An antibody Fv against ferrous iron transport protein A

The target is ferrous iron transport protein A from Gammaproteobacteria, a small protein associated with bacterial iron uptake. The site spans a loop near its N terminus, a neighbouring strand surface and one side of a helix.

Target sequence: MSSHVNVQIPLPLAPRNQKLQVVNVTGRTETVKKLSSMGIMPNTMVEILQSADGNLIIGVGNSRIAIASSLAQKIIVQPN

Starting design: VH: QVQLVQSGAEVKKPGSSVKVSCKASGYTFSGFFMHWVRQAPGQGLEWIGYIHLLAGVLEYNQKFKDKATITADESTNTAYMELSSLRSEDTAVYYCARIPPSSDYWGQGTLVTVSS VL: DIQMTQSPSTLSASVGDRVTITCSASSSVNNVHWYQQKPGKAPKLLIYTANKRASGVPARFSGSGSGTEFTLTISSLQPDDFATYYCHQPLFLPYTFGQGTKVEVK

Predicted complex (target, then binder):
């Protein structure tokens, strides 16, 4: 029971409207650089604000960022 | 408590293969990255690759892409790394590890010696 | 690949000394982790995200830096601190380690 509380999952599968800690960004250097330029990198906090088929609106610091679910799949998070 | 227990030391001839195991306990095995790292005698650390079952990702350092095969068996909570076409340069201690943002867990290491 | 170069490779020091180890990345990284390793043992995380101490790590260990230049400092060396130290960039594949810095008794 308790071991499932802190599992690391792709962002699209995570709960909405709560702070999540980025564990890793998977993928090639170009993907990592792209997400890092948006403030999405290991040990940063993100939150899913809206989700629709194929897209997420996420909070990163004071910013709202729209990303495709396929790109969000590369963002591995855990509960804060 | 989290533990990573690796298989014992191996002595191998050039050209053969070896499969190193890493049995995990104390956490949800499929929900975390498992990394493999090696250290040749008297040398530094080299990252080999990682697997994450729940996220469905598997990545290799390109240097080891044709050398190492990383797998995992959730039913036994065991990660594996197979090294093929062994050469003397593959002699090293091989570690499995969880590398989280604030803490880490390492296996005890498995010495693989490749000698004629 | 991003090369991580540590300086010095070997450092002789006495208990009580201030020890400084540097790590230079061949291209910009956001942060590094620092590991301690004693002979015959697995590495142990000391500092993550350039400047944050891992759980249970004594306050005499500190890290700083950003971009391409990073520093690990031991403010007053203790007997337990004679070991080899590695910096590690965990951001861009393949992840890479510095070559190590051995801190040994003078």
């Amino acid at each position: 029971m308790s071991s499932h509380v802190n599992v690391q999952i792709p962002l699209p599968l995570a709960p909405r409207n709560q702070k999540l800690q980025v564990v890793n960004v998977t993928g090639r250097t170009e993907t990592v650089k792209k997400l890092s330029s948006m403030g999405i990198m290991p040990n940063t906090m993100v939150e899913i604000l809206q989700s629709a088929d194929g897209n997420l609106i996420i909070g990163v610091g004071n910013s709202r960022i729209a990303i495709a679910s396929s790109l969000a799949q590369k963002i591995i998070v855990q509960p804060n | 408590q989290v533990q990573l227990v690796q298989s014992g030391a191996e002595v191998k001839k050039p050209g053969s293969s070896v499969k190193v195991s890493c049995k995990a306990s104390g956490y949800t095995f499929s929900g975390f990255f498992m990394h493999w790292v090696r250290q040749a005698p008297g040398q530094g650390l080299e990252w080999i690759g990682y697997i994450h079952l729940l996220a469905g990702v598997l990545e290799y350092n390109q240097k080891f892409k044709d050398k190492a095969t990383i797998t995992a068996d959730e039913s036994t909570n065991t990660a594996y790394m197979e090294l093929s076409s062994l050469r003397s340069e593959d002699t090293a201690v091989y570690y499995c590890a969880r590398i989280p943002p604030s803490s880490d867990y390492w296996g005890q290491g498995t010495l693989v010696t490749v000698s004629s | 690949d991003i090369q991580m170069t540590q300086s010095p490779s070997t450092l002789s020091a006495s208990v009580g000394d201030r020890v400084t180890i540097t790590c230079s990345a061949s291209s910009s990284v956001n942060n590094v982790h620092w590991y301690q390793q004693k002979p015959g043992k697995a590495p142990k995380l000391l500092i993550y995200t350039a400047n944050k101490r891992a759980s249970g790590v004594p306050a005499r260990f500190s890290g700083s830096g950003s971009g391409t230049e990073f520093t690990l400092t031991i403010s007053s060396l203790q007997p337990d601190d004679f070991a080899t130290y590695y910096c590690h960039q965990p951001l861009f594949l393949p992840y890479t380690f510095g070559q190590g810095t051995k801190v040994e008794v003078k």

Binder residues are marked HC (heavy chain) or LC (light chain), and unmarked residues belong to the target. Numbering is sequential along each chain. All structures and effects described here come from computation rather than measurement. Each design is compared with the reference, the best design so far, which is initially the starting Fv.

The first design carries HC Y27T, at a CDR-H1 tyrosine with no persistent target contact. It is predicted to bind worse. Threonine makes no lasting contact either, and neighbouring HC T28 loses H4 and V7, so the tyrosine may help shape the loop.

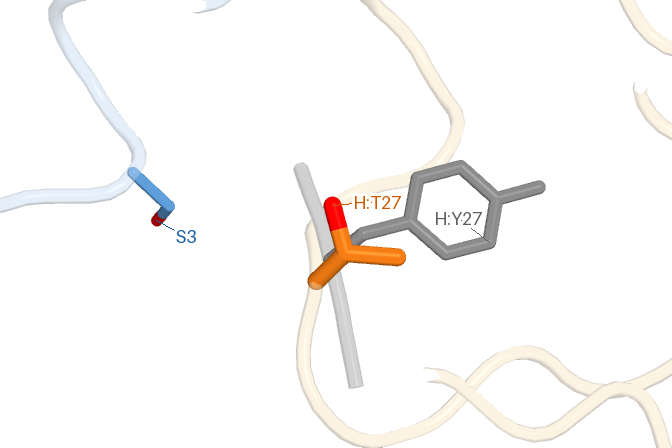
HC Y27T near target S3, with the old side chain gray, the new one orange and target residues blue. In every panel, a dashed line is a polar contact in that particular model; the text follows the consensus of the predictions, so the two can differ.

HC G31D changes a CDR-H1 glycine whose backbone hydrogen-bonds to the backbone of Q8. This design comes out far behind in the prediction. It has no reliable modelled pose, but a charged side chain may be hard to fit where the backbones meet.

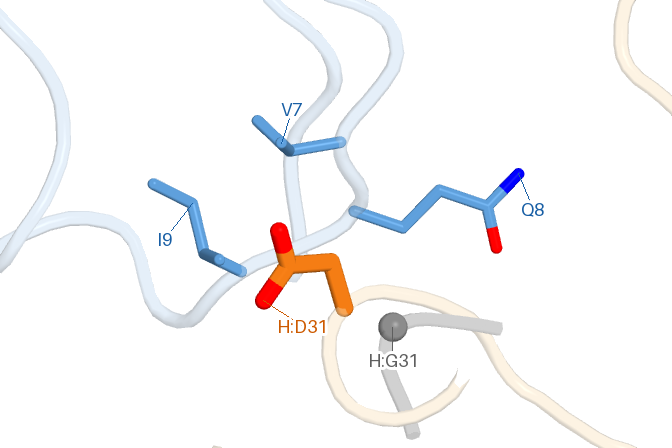
HC G31D beside target V7, Q8 and I9.

HC G31N puts a neutral amide at the same Q8-bonded position. It is predicted to bind much worse. Asparagine keeps the backbone bond and touches V7, and HC L54 gains L13, but HC T28 loses H4 and V7 and HC F33 loses its backbone bond to Q8. Since both replacements fare poorly, glycine's small size or backbone freedom probably matters more than charge.

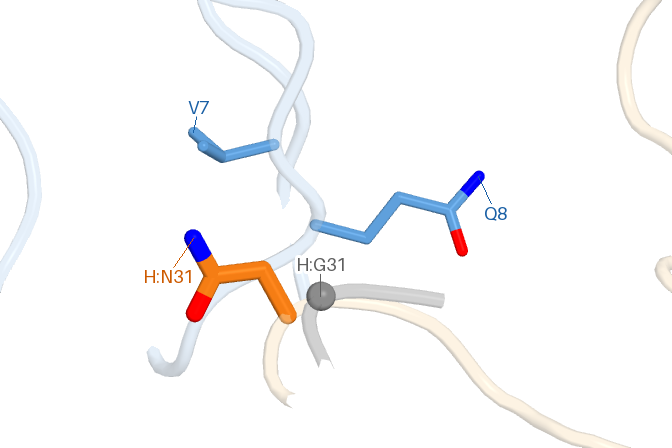
HC G31N with target V7 and Q8.

In CDR-L3, LC F92L replaces a ring lying against T29, V32 and K33 of the helix. Predicted binding is essentially unchanged. Leucine covers the same residues, although LC L91 loosens from P42, so an aromatic ring seems unnecessary here.

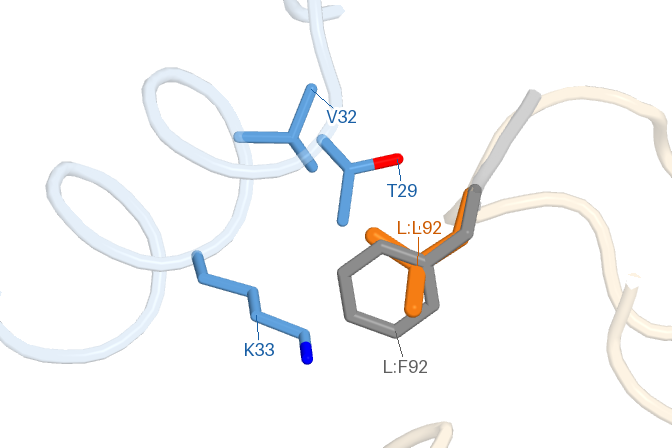
LC F92L against target T29, V32 and K33.

LC P90S alters a CDR-L3 proline that only grazes N24. The design comes out ahead in the prediction and becomes the reference. Serine also just brushes N24, while HC T28 loses H4 and LC N30 loses a hydrogen bond to S36. These contacts do not explain the gain; removing proline's backbone constraint may let the loop settle differently.

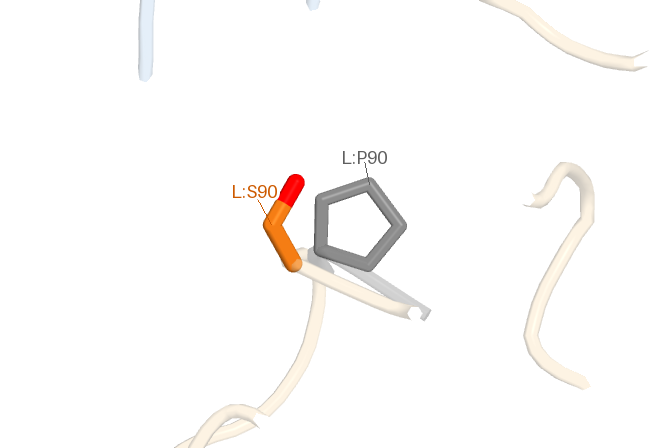
LC P90S, with no target residue near enough to be drawn.

Further along that loop, LC L93K replaces a leucine in marginal contact with G27 and T29. It is predicted to bind better and is carried forward. Lysine hydrogen-bonds to the backbone of V25. HC E59 now meets T26 and bonds to the G27 backbone, and HC Y50 bonds to N24, while LC L91 slips from P42 and LC F92 from T29. The exposed backbone here probably suits a long hydrogen-bond donor better than a hydrocarbon.

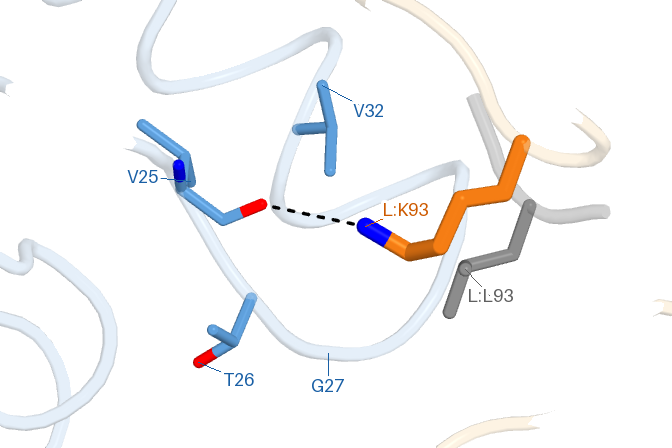
LC L93K with target V25, T26, G27 and V32.

LC F92V shrinks the phenylalanine, which now rests on V32 and K33. The design comes out level in the prediction. Valine merely skims T29, suggesting that this helix contact contributes little.

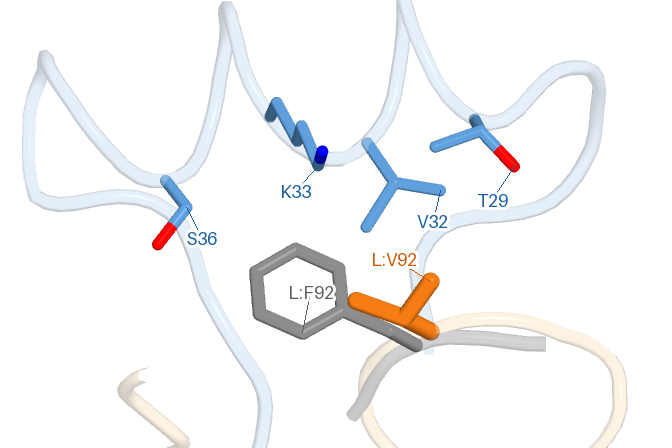
LC F92V near target T29, V32, K33 and S36.

HC F32D replaces a CDR-H1 ring that lies along N6, V7 and Q8. Predicted binding is far worse. No dependable pose emerges, plausibly because a short, charged side chain cannot replace the ring's broad nonpolar face.

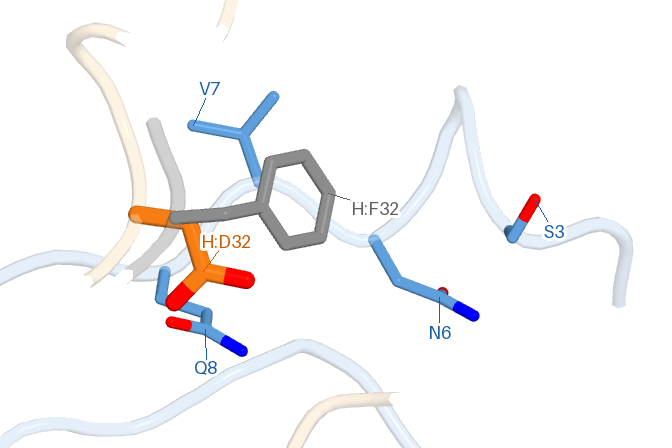
HC F32D laid onto the earlier design's pose, with target S3, N6, V7 and Q8.

LC L91M changes a CDR-L3 leucine that by now only brushes V32, M41 and P42. The prediction shows no real difference. Methionine settles against M41, but HC F33 loses its backbone bond to Q8 and HC H52 its packing there, perhaps offsetting any benefit.

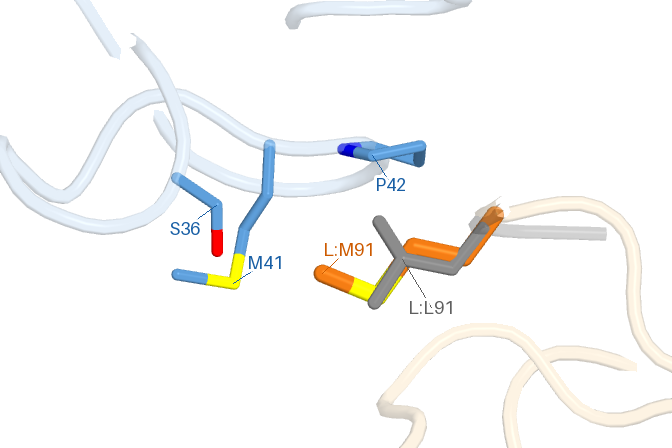
LC L91M with target S36, M41 and P42.

In CDR-H3, HC P100D replaces a proline that has no consistent target contact. This design is predicted to bind better and becomes the reference. Aspartate hydrogen-bonds to Q8 and HC P101 gains Q21, although HC F32 loses N6 and the HC F33 backbone bond to Q8 is lost. A carboxylate is a good acceptor for a glutamine amide, which may explain the gain, along with a freer loop.

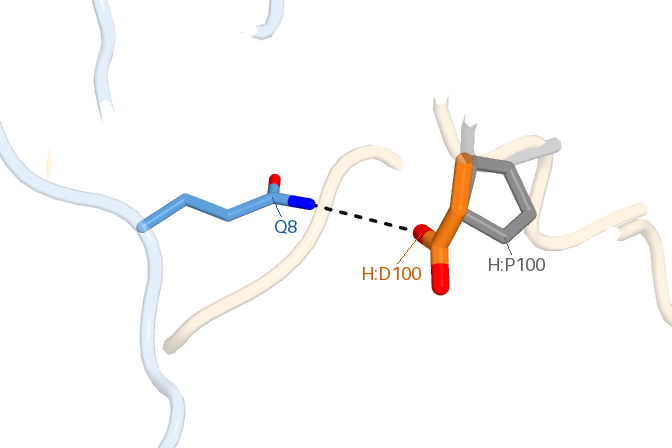
HC P100D beside target Q8.

LC L91I swaps the leucine, loosely adjoining V32, S36, M41 and P42, for its isomer. It comes out even with the reference in the prediction. Isoleucine only grazes V32 and P42, consistent with a peripheral position that tolerates different hydrophobic shapes.

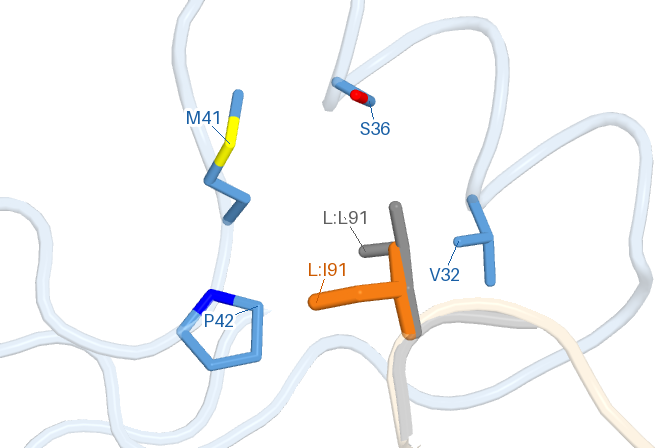
LC L91I near target V32, S36, M41 and P42.

HC T28R lengthens a CDR-H1 residue that touches V7. Predicted binding stays about the same. Arginine keeps V7 and reaches H4, but contact with this probably mobile end of the target seems to add little.

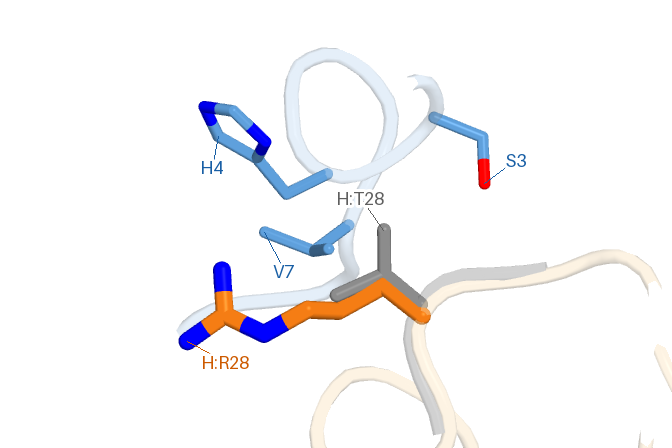
HC T28R with target S3, H4 and V7.

In CDR-H2, HC A55V enlarges an alanine resting on P10. The design is predicted to bind about as well as the reference. Valine touches both P10 and I76, and the HC F33 backbone and HC H52 form hydrogen bonds to Q8. Why these additions bring no advantage is unclear.

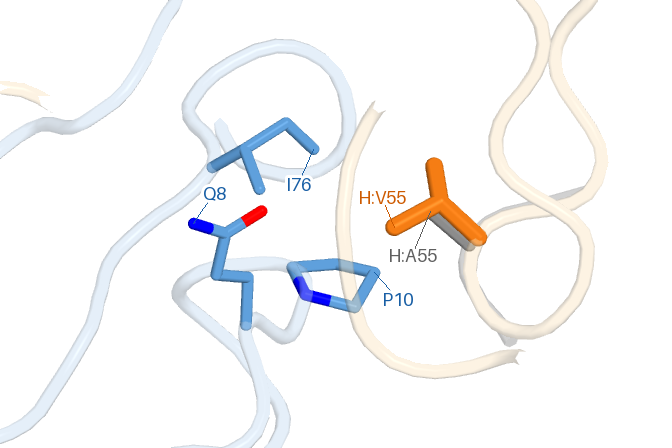
HC A55V with target Q8, P10 and I76.

HC P101V replaces the CDR-H3 proline lying over Q21 and V23. It finishes neither ahead nor behind in the prediction. Valine keeps those contacts and adds N43, while HC F32 regains N6 and LC N30 its bond to S36. Either compact nonpolar residue apparently serves here.

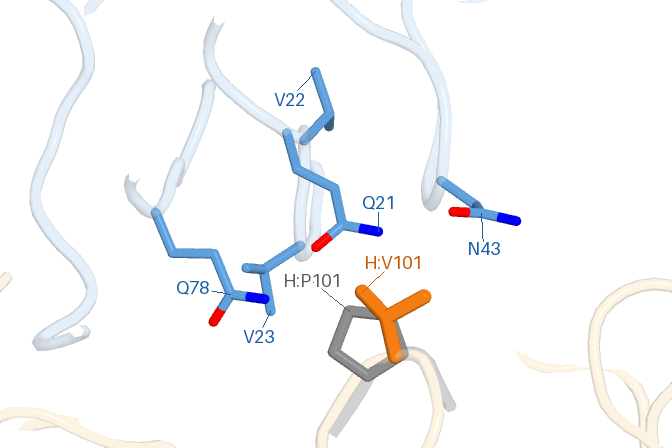
HC P101V with target Q21, V22, V23, N43 and Q78.

HC F33Y adds a hydroxyl to the CDR-H1 ring seated among V23, N24, T26 and I76. This design falls behind in the prediction. Tyrosine hydrogen-bonds to N24 and HC F32 regains N6, but the ring loses T26. The hydroxyl may shift the ring, or cost more to strip of water than its bond repays.

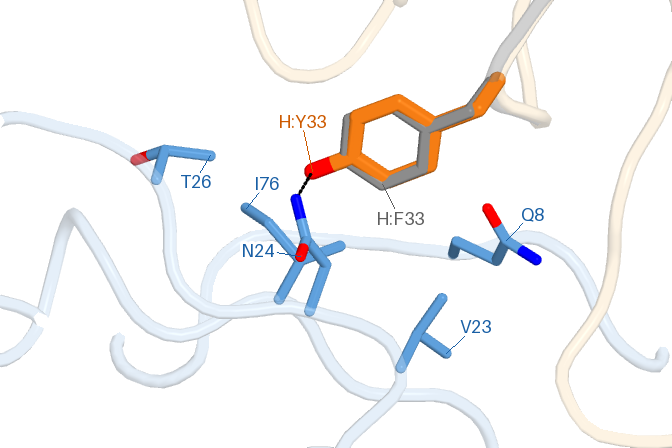
HC F33Y among target Q8, V23, N24, T26 and I76.

HC F32M puts a flexible nonpolar chain in place of the ring lying against V7 and Q8. It is predicted to bind much worse. Methionine touches N6 and Q8 but loses V7. Together with the aspartate result, this suggests that the position needs the ring's flat, rigid shape as well as its hydrophobicity.

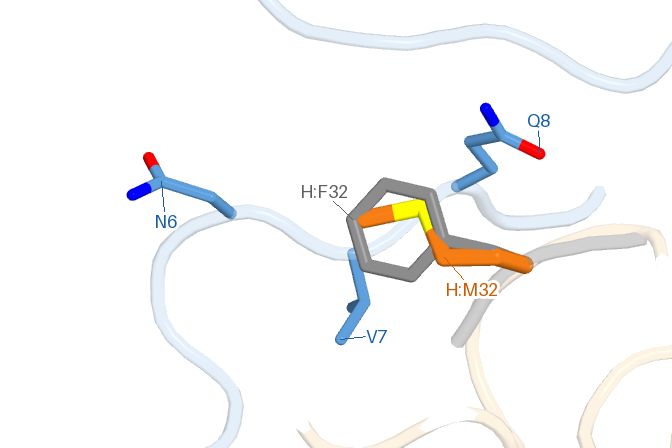
HC F32M with target N6, V7 and Q8.

The best design overall combines LC P90S, LC L93K and HC P100D, and is predicted to bind far better than the starting Fv. Its interface is modelled with confidence and also includes a hydrogen bond from LC T49 to N43.

Final design: VH: QVQLVQSGAEVKKPGSSVKVSCKASGYTFSGFFMHWVRQAPGQGLEWIGYIHLLAGVLEYNQKFKDKATITADESTNTAYMELSSLRSEDTAVYYCARIDPSSDYWGQGTLVTVSS VL: DIQMTQSPSTLSASVGDRVTITCSASSSVNNVHWYQQKPGKAPKLLIYTANKRASGVPARFSGSGSGTEFTLTISSLQPDDFATYYCHQSLFKPYTFGQGTKVEVK

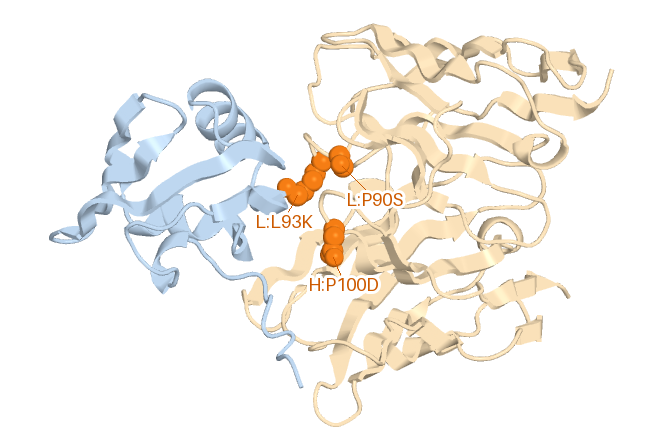
The final complex, with the target pale blue, the binder pale orange and side chains that differ from the start shown as orange spheres.

The predictions favor a close fit around V7 and Q8, with glycine at HC 31 for backbone pairing, phenylalanine at HC 32 and an acceptor such as aspartate at HC 100. On the strand surface they favor phenylalanine at HC 33 and a compact nonpolar residue at HC 101. From N24 to G27 they favor polar partners: lysine at LC 93, alongside HC E59, HC Y50 and LC Y95, whose contributions are not tested separately. Serine is preferred to proline at LC 90, and tyrosine to threonine at HC 27, probably for loop shape.

The changes to avoid, by these predictions, are adding a side chain at HC 31, removing the ring at HC 32 and adding a hydroxyl at HC 33. LC 91, LC 92, HC 28 and HC 55 tolerate the substitutions tried, but extra contact there brings no predicted gain.